The target is thioredoxin from Eubacteriales.

Target sequence: MELVIKSDNFEEKVIKSSKPVLVDFWATWCGPCQMQGPVIEQLADEAKDFYVGKVNVDEEPDLQMRYGISSIPSLLIFNNGECVKTLVGFHTKEQILNEMSGIIK

Starting nanobody, numbered sequentially along the chain: QVQLQESGGGLVEAGGSLRLSCLGSGLFSSLRLVGWFRQAPGKEREFVASIRMSKGKTNYADSVKGRFTISRDNAKNTVYLQMSSLKPEDTAVYYCAGLLYFSSYVWGQGTQVTVSS

Here is the predicted structure of the unmutated complex.
């Protein structure tokens, strides 16, 4: 189940997470984000060793500014409270899993 | 159009205080968020603090929590960064940045802060 991540719950859901967190930064007006959404939903349903969440950049400008989000979709991978990787643009499930496999260990 | 101009930088002893100002002109009231960033020589620019212009919600980098306070004066089109308990590692060029819409950032020219030991 994908997490709805906001400025007010970011510390709890992402920073203090016991597992890595994949975070999809998106907006309703973003065409490529529409393609990314189904992939993120599938990962959220299937993932056992990381969490999956979404941030709406229009609703959470603080997170946009803090992490320097300059294009969307952007997938940020957090591990132990730190952003360890950023994937800019659309990525397939296989591409995302390959990146996560390198981090989970 | 919005333009931002920083002021208030300078040389200060460790443990001292400075207040930076970010003065906005043009459509300053259109900014959703104003923040401060800093860049030390040879390092990447890093986030320091931000404030939502409508309701004043603030955010701080962990390295400055408890020492820095961001505030706003909408009547004067100004955002402040009050820096206290300054350390030599706070030495950097400080930039003011404003956010209009997604990825629509406006940057000031920067002001130098130097903290001597």
């Amino acid at each position: 189940m994908e997490l709805v991540i906001k400025s007010d719950n970011f510390e709890e859901k992402v920073i203090k997470s016991s597992k890595p967190v994949l975070v999809d930064f998106w907006a309703t007006w973003c065409g490529p984000c529409q393609m990314q959404g189904p992939v993120i939903e599938q990962l959220a349903d299937e993932a056992k060793d990381f969490y999956v969440g979404k941030v709406n950049v229009d609703e959470e400008p603080d997170l946009q500014m803090r992490y320097g989000i300059s294009s969307i979709p952007s997938l940020l991978i957090f591990n132990n409270g730190e952003c360890v990787k950023t994937l800019v643009g659309f990525h397939t499930k296989e591409q995302i899993l390959n990146e996560m496999s390198g981090i989970i260990k | 159009q919005v333009q931002l101009q920083e002021s208030g930088g300078g040389l200060v002893e460790a443990g001292g205080s400075l207040r930076l100002s970010c003065l906005g002109s043009g459509l300053f009231s259109s900014l959703r968020l104003v923040g401060w960033f800093r860049q030390a020589p040879g390092k990447e620019r890093e986030f320091v603090a931000s404030i939502r212009m409508s309701k004043g919600k603030t955010n701080y980098a962990d390295s400055v929590k408890g020492r820095f306070t961001i505030s706003r004066d909408n009547a004067k089109n100004t955002v402040y960064l009050q820096m206290s308990s300054l350390k030599p590692e706070d030495t950097a060029v400080y930039y003011c940045a404003g956010l209009l819409y997604f990825s629509s950032y406006v940057w000031g020219q920067g002001t130098q802060v130097t903290v001597s030991s």

All structures and outcomes here are computed predictions, with nothing measured by experiment.

The first step is L33A+F102D. The binder's Leu33, in CDR1, packs against target Asp62 and Met65, while its Phe102, in CDR3, lies against target Trp29, Val57, Gln64 and Ile69 through Ile72. Predicted binding change for L33A+F102D: essentially none. Ala33 keeps Met65 and Asp102 only grazes Trp29. Those phenylalanine contacts may be dispensable, although the substitutions could be offsetting each other. The starting design remains the baseline.

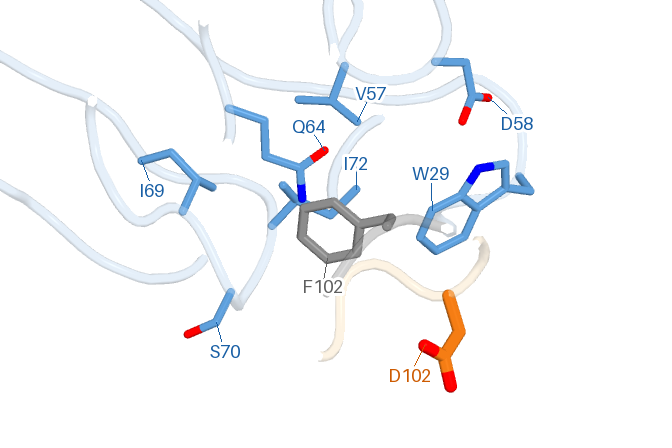
F102D near target Trp29, Gln64 and Ile72, with the old side chain gray, the new one orange and target residues blue. In every panel, a dashed line is a polar contact in that particular model; only those that persist from model to model count as bonds in the text.

Next is L99I+Y105K, both in CDR3. Leu99 rests on target Pro61 and Gln64; Tyr105 touches target Met65 and hydrogen-bonds to the Gln64 backbone. Compared with the baseline, this binder shows a large loss of predicted affinity. No reliable pose emerges, so neither substitution can be singled out.

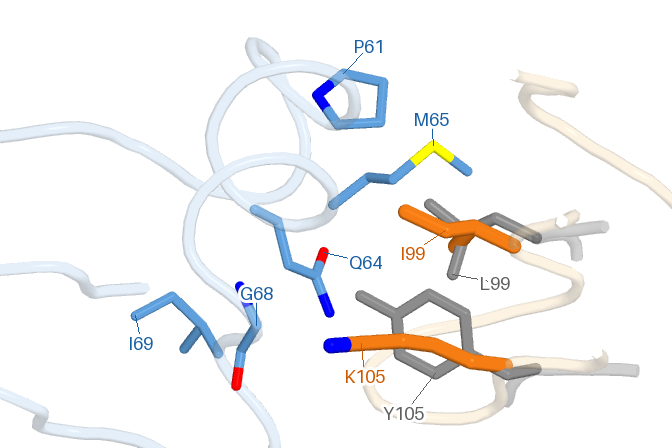
L99I+Y105K beside target Pro61, Gln64 and Met65.

F102G alone removes the ring lying between target Trp29 and Ile72. The variant is predicted to bind much tighter than the baseline. Gly102 hardly meets the target, but the binder's Ser103 now packs on Trp29 and gains a hydrogen bond to Gln64, and its Lys57 trades target Asp8 for Asp62. Losing the bulky ring plausibly lets CDR3 settle better. F102G enters the baseline.

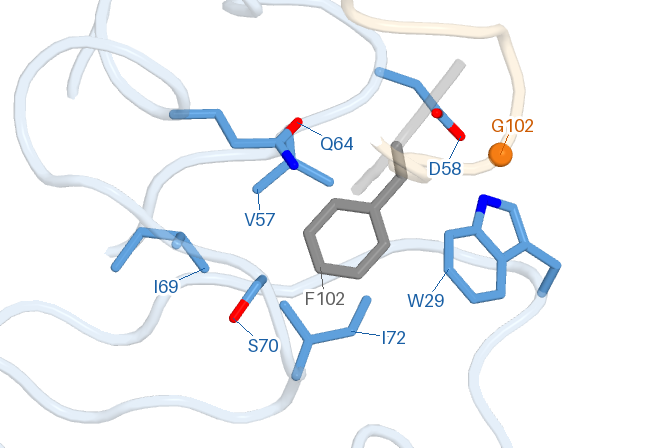
F102G near target Trp29, Asp58 and Gln64.

S103V+Y105S changes that serine along with Tyr105, which now covers target Met65, Ile69 and Ser70 and hydrogen-bonds to the backbone of Gln64 and Ile69. The computed change in binding is a decrease. Val103 shifts to target Ser70 and Ile72, and Ser105 finds no stable contact. The lost hydroxyl at 103 and the lost ring at 105 may both matter.

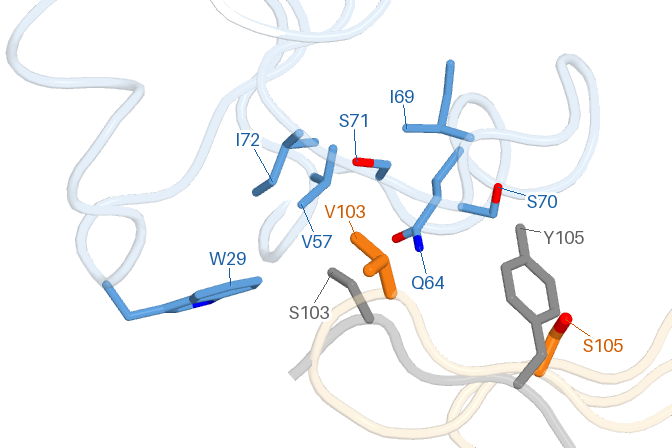
S103V+Y105S near target Trp29, Gln64, Ser70 and Ile72.

L99A shortens the leucine resting on target Pro61 and Gln64. Relative to the baseline, predicted affinity falls sharply. The model cannot place the binder with confidence, suggesting that a methyl group is too small to anchor CDR3 against this target helix.

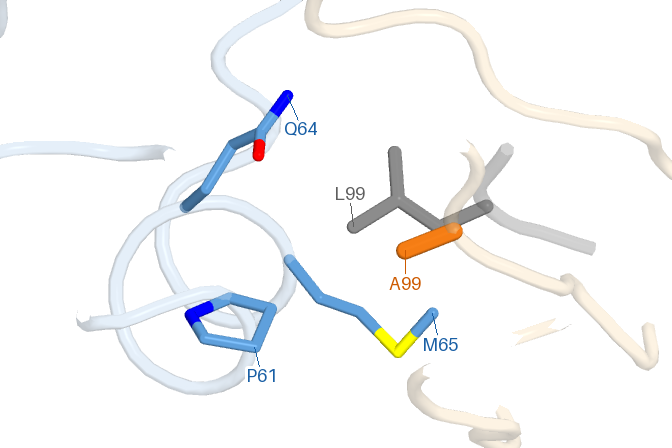
L99A facing target Pro61, Gln64 and Met65.

S103E+Y105F replaces the serine bonded to target Gln64 and the tyrosine bonded to the target backbone. Set against the baseline, the variant is expected to bind more weakly. Glu103 still touches Trp29, and Phe105 covers target Met65 and Gly68 through Ser70, but neither makes a hydrogen bond. Packing alone apparently does not make up for them.

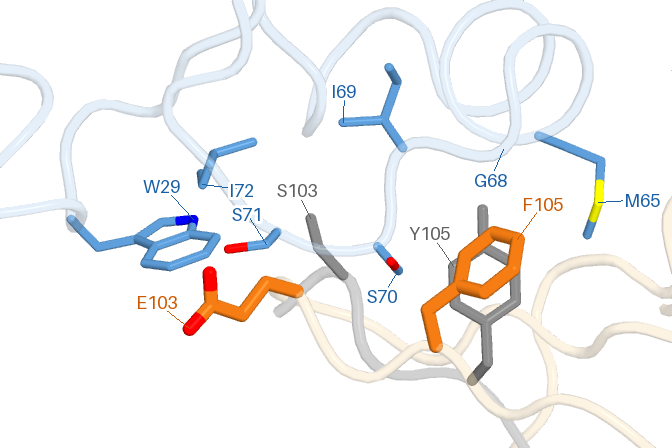
S103E+Y105F among target Trp29, Met65, Ile69 and Ser70.

L33N+Y105D puts polar groups in place of two binder side chains that touch target Met65. Predicted effect on binding: a large decrease. Asn33 hydrogen-bonds to target Asp62 and packs on Pro61 and Met65, while Asp105 merely brushes Ser70. The methionine probably needs nonpolar cover, though the two effects are not separated.

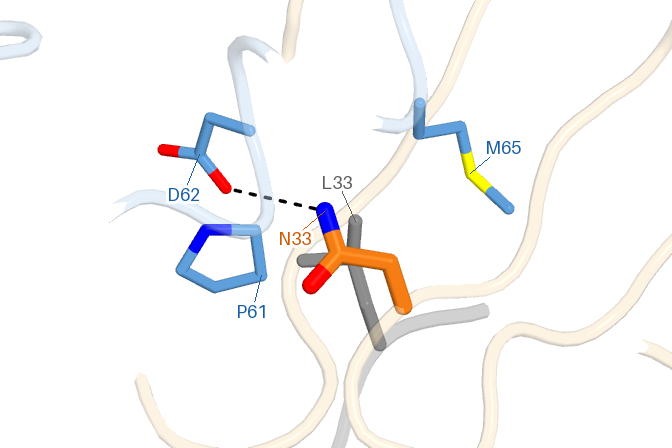
L33N beside target Pro61, Asp62 and Met65.

R32W replaces a CDR1 arginine that packs on target Asp58 and Pro61 and hydrogen-bonds to the Asp58 backbone. The binder carrying it has far lower predicted affinity than the baseline. Trp32 keeps the packing but loses the bond. A flexible, positive donor likely suits this acidic loop better than a rigid ring.

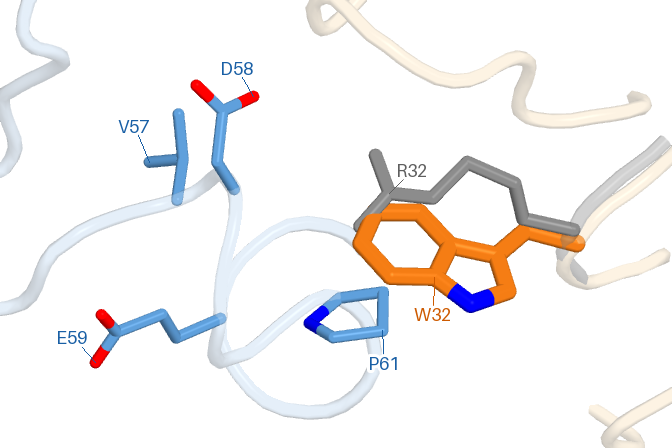
R32W near target Asp58, Glu59 and Pro61.

G35D+S103N alters Gly35 in CDR1, which just reaches target Met65, and Ser103, which meets target Trp29 and Gln64. This variant is modelled to bind much more weakly than the baseline. Its pose is uncertain; a charge crowded beside Met65 is one possible cause.

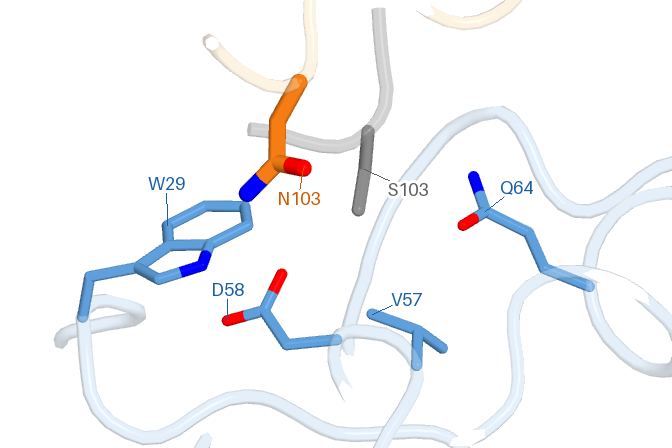
S103N near target Trp29 and Gln64, with the variant laid onto the earlier design's pose.

L33V+Y105W changes the leucine on target Asp62 and Met65 and the tyrosine spanning target Met65 to Ser70. The predicted change in binding is an increase. Val33 packs on Pro61 and Met65. Trp105 keeps the Ile69 backbone bond and extends its packing to Gln64 and Gly68, and the binder's Leu99 now reaches Met65. The pair seems to enclose the methionine more snugly, and both join the baseline.

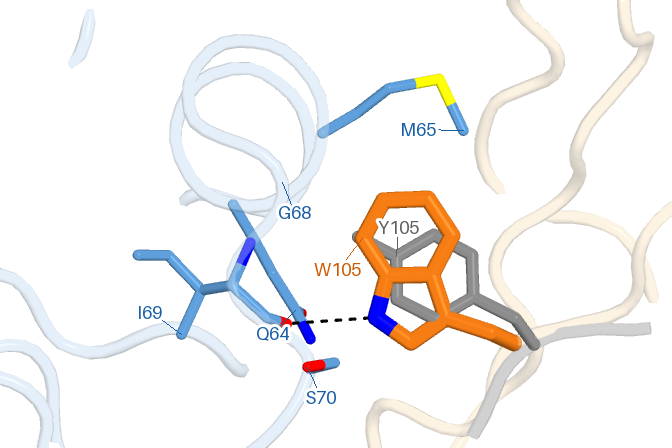
Y105W against target Gln64, Met65, Gly68, Ile69 and Ser70.

G102T adds a side chain where glycine skims target Trp29 and Asp58. Compared with the baseline, predicted affinity is about unchanged. Thr102 makes no lasting contact, so this position seems to tolerate a modest side chain without benefiting from it. Glycine stays.

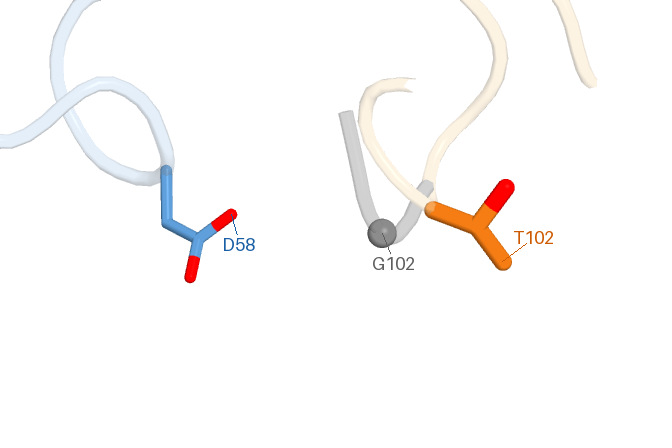
G102T near target Asp58.

R32M+L99F replaces the arginine bonded to target Asp58 and the leucine on target Pro61, Gln64 and Met65. The variant is predicted to bind far more weakly than the baseline, and no dependable pose is found. Methionine cannot donate arginine's hydrogen bond and phenylalanine may crowd the helix, but either could be responsible.

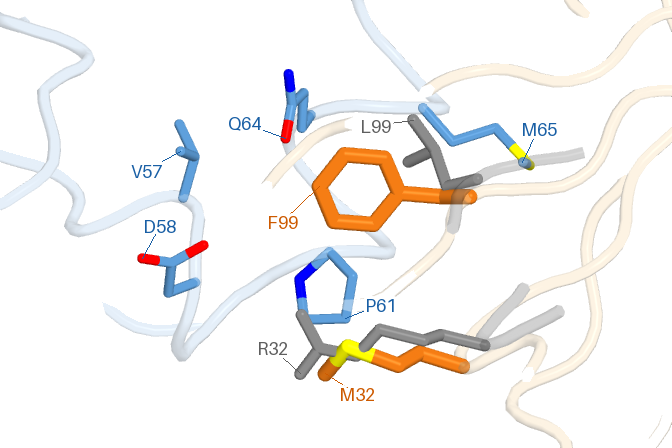
R32M+L99F around target Asp58, Pro61, Gln64 and Met65.

V33I+W105Y enlarges the valine on target Pro61 and Met65 and returns the tryptophan, which covers target Gln64, Met65 and Gly68 through Ser70, to tyrosine. Computed binding change: a decrease. Ile33 adds contact with Asp62; Tyr105 regains the Gln64 backbone bond but no longer packs on Gln64 or Gly68. The valine and tryptophan pair again appears to fit better.

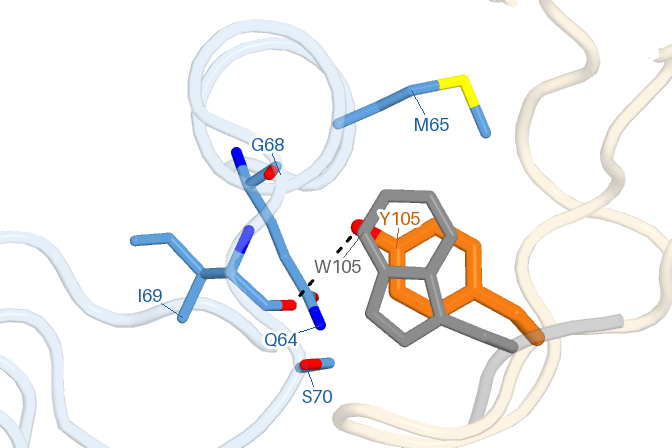
W105Y beside target Gln64, Met65, Gly68 and Ile69.

V33Y puts an aromatic ring in the valine's place against target Pro61 and Met65. This binder shows a large loss of predicted affinity relative to the baseline. Tyr33 hydrogen-bonds to target Asp62, but the binder's Arg32, Phe47 and Arg52 lose their contacts with Asp58, Met65 and Pro61, respectively. The ring probably pushes its neighbours off the target.

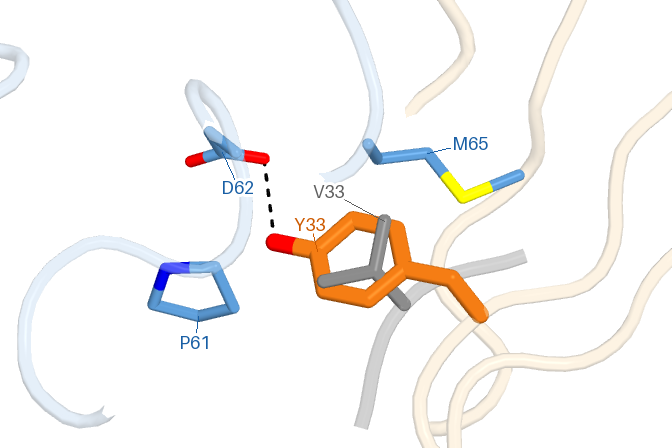
V33Y against target Pro61, Asp62 and Met65.

W105S removes the indole that covers target Met65 and bonds to the target's Ile69 backbone. The variant is expected to bind much more weakly than the baseline. Ser105 holds no contact, and the binder's Phe47, Ser50 and Leu99 all lose their packing on Met65. The large ring apparently supports the whole cluster.

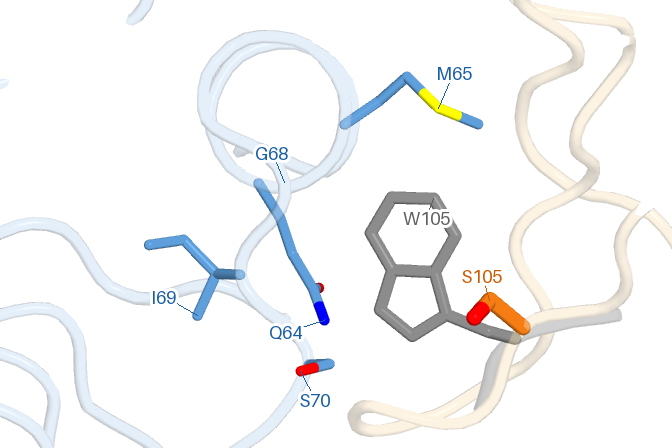
W105S near target Met65, Gly68, Ile69 and Ser70.

L99E introduces a charge where leucine packs on target Pro61, Gln64 and Met65. The predicted result is a large drop in binding. Glu99 retains Pro61 and Gln64 but loses Met65, and the binder's Ser103 loses its backbone bond to Gln64. A carboxylate is probably costly to bury here.

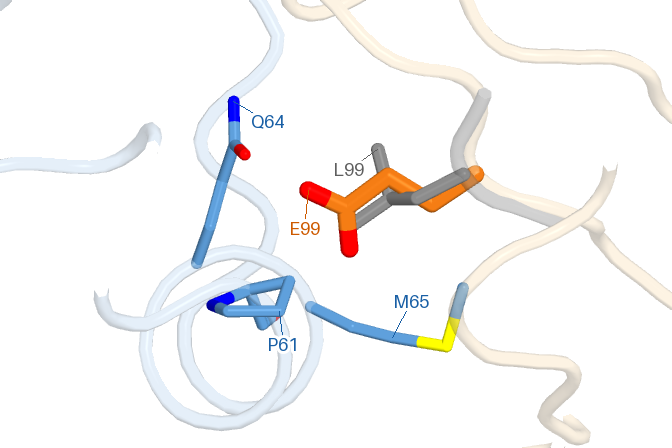
L99E facing target Pro61, Gln64 and Met65.

K57R+S104L changes Lys57 in CDR2, which only grazes target Ser7 and Asp62, and Ser104 in CDR3, which has no stable target contact. Compared with the baseline, this binder gains predicted affinity. Arg57 hydrogen-bonds to Ser7 and forms a salt bridge with Asp62, while Leu104 stays clear of the target. The broad guanidinium group is the likelier contributor, though an indirect effect of leucine is possible. Both enter the baseline.

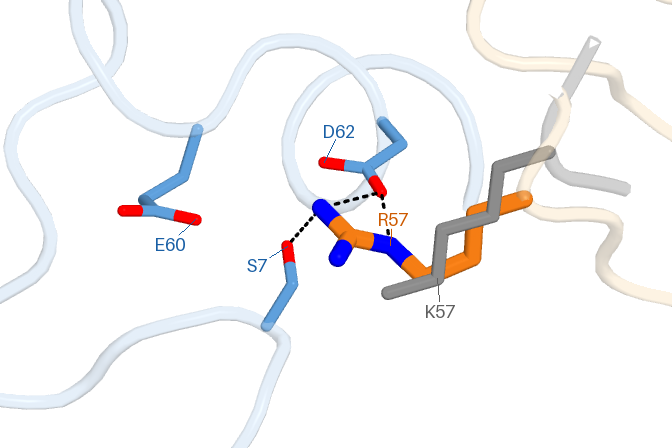
K57R near target Ser7, Glu60 and Asp62.

G35R+R52Q replaces the glycine near target Met65 and the CDR2 arginine that packs on target Pro61 and forms a salt bridge with Asp62. The variant is predicted to bind far more weakly than the baseline. The pose changes, with Arg35 bonding to the target's Glu59 backbone and Gln52 making no steady contact. Crowding at 35, the lost salt bridge or both could explain this.

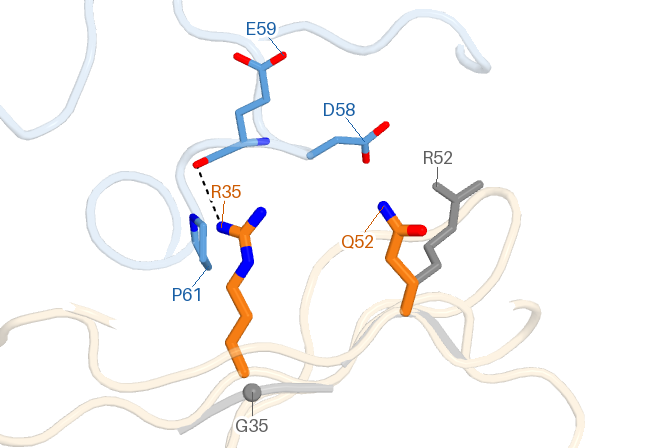
G35R+R52Q near target Asp58, Glu59 and Pro61, with the old binder laid onto the new pose.

The best design carries L33V+K57R+F102G+S104L+Y105W. Its interface is modelled with confidence, and it is predicted to bind much more tightly than the start.

Final sequence: QVQLQESGGGLVEAGGSLRLSCLGSGLFSSLRVVGWFRQAPGKEREFVASIRMSKGRTNYADSVKGRFTISRDNAKNTVYLQMSSLKPEDTAVYYCAGLLYGSLWVWGQGTQVTVSS

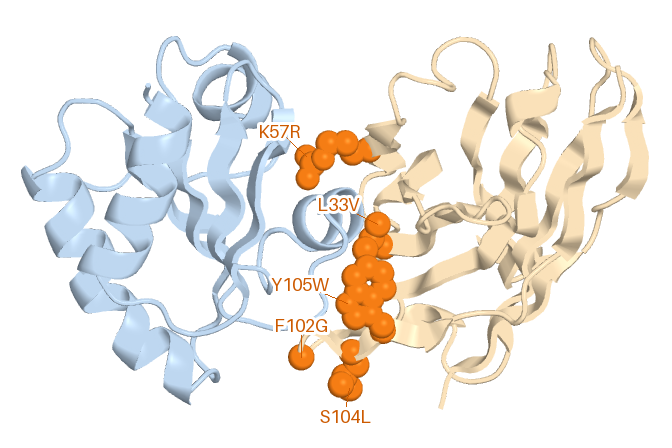
The final complex, with the target pale blue, the binder pale orange and the side chains that differ from the start as orange spheres.

The predictions favor a binder that encloses target Met65 and the helix around it, using valine at 33, leucine at 99 and tryptophan at 105, supported by Phe37, Phe47 and Ser50. Around this largely nonpolar core they favor hydrogen-bond donors: Arg32 for the target's Asp58 backbone, Arg52 and Arg57 for its Asp62, and Ser103 for its Gln64. Glycine or threonine suffices at binder position 102.

They disfavor phenylalanine at 102, tyrosine at 33, tryptophan at 32, a small or acidic residue at 99 and loss of the ring at 105. Charged residues at 35 also look risky, though they appear only alongside other substitutions. Added contacts are not enough in themselves, since a new hydrogen bond can come at the cost of the surrounding fit.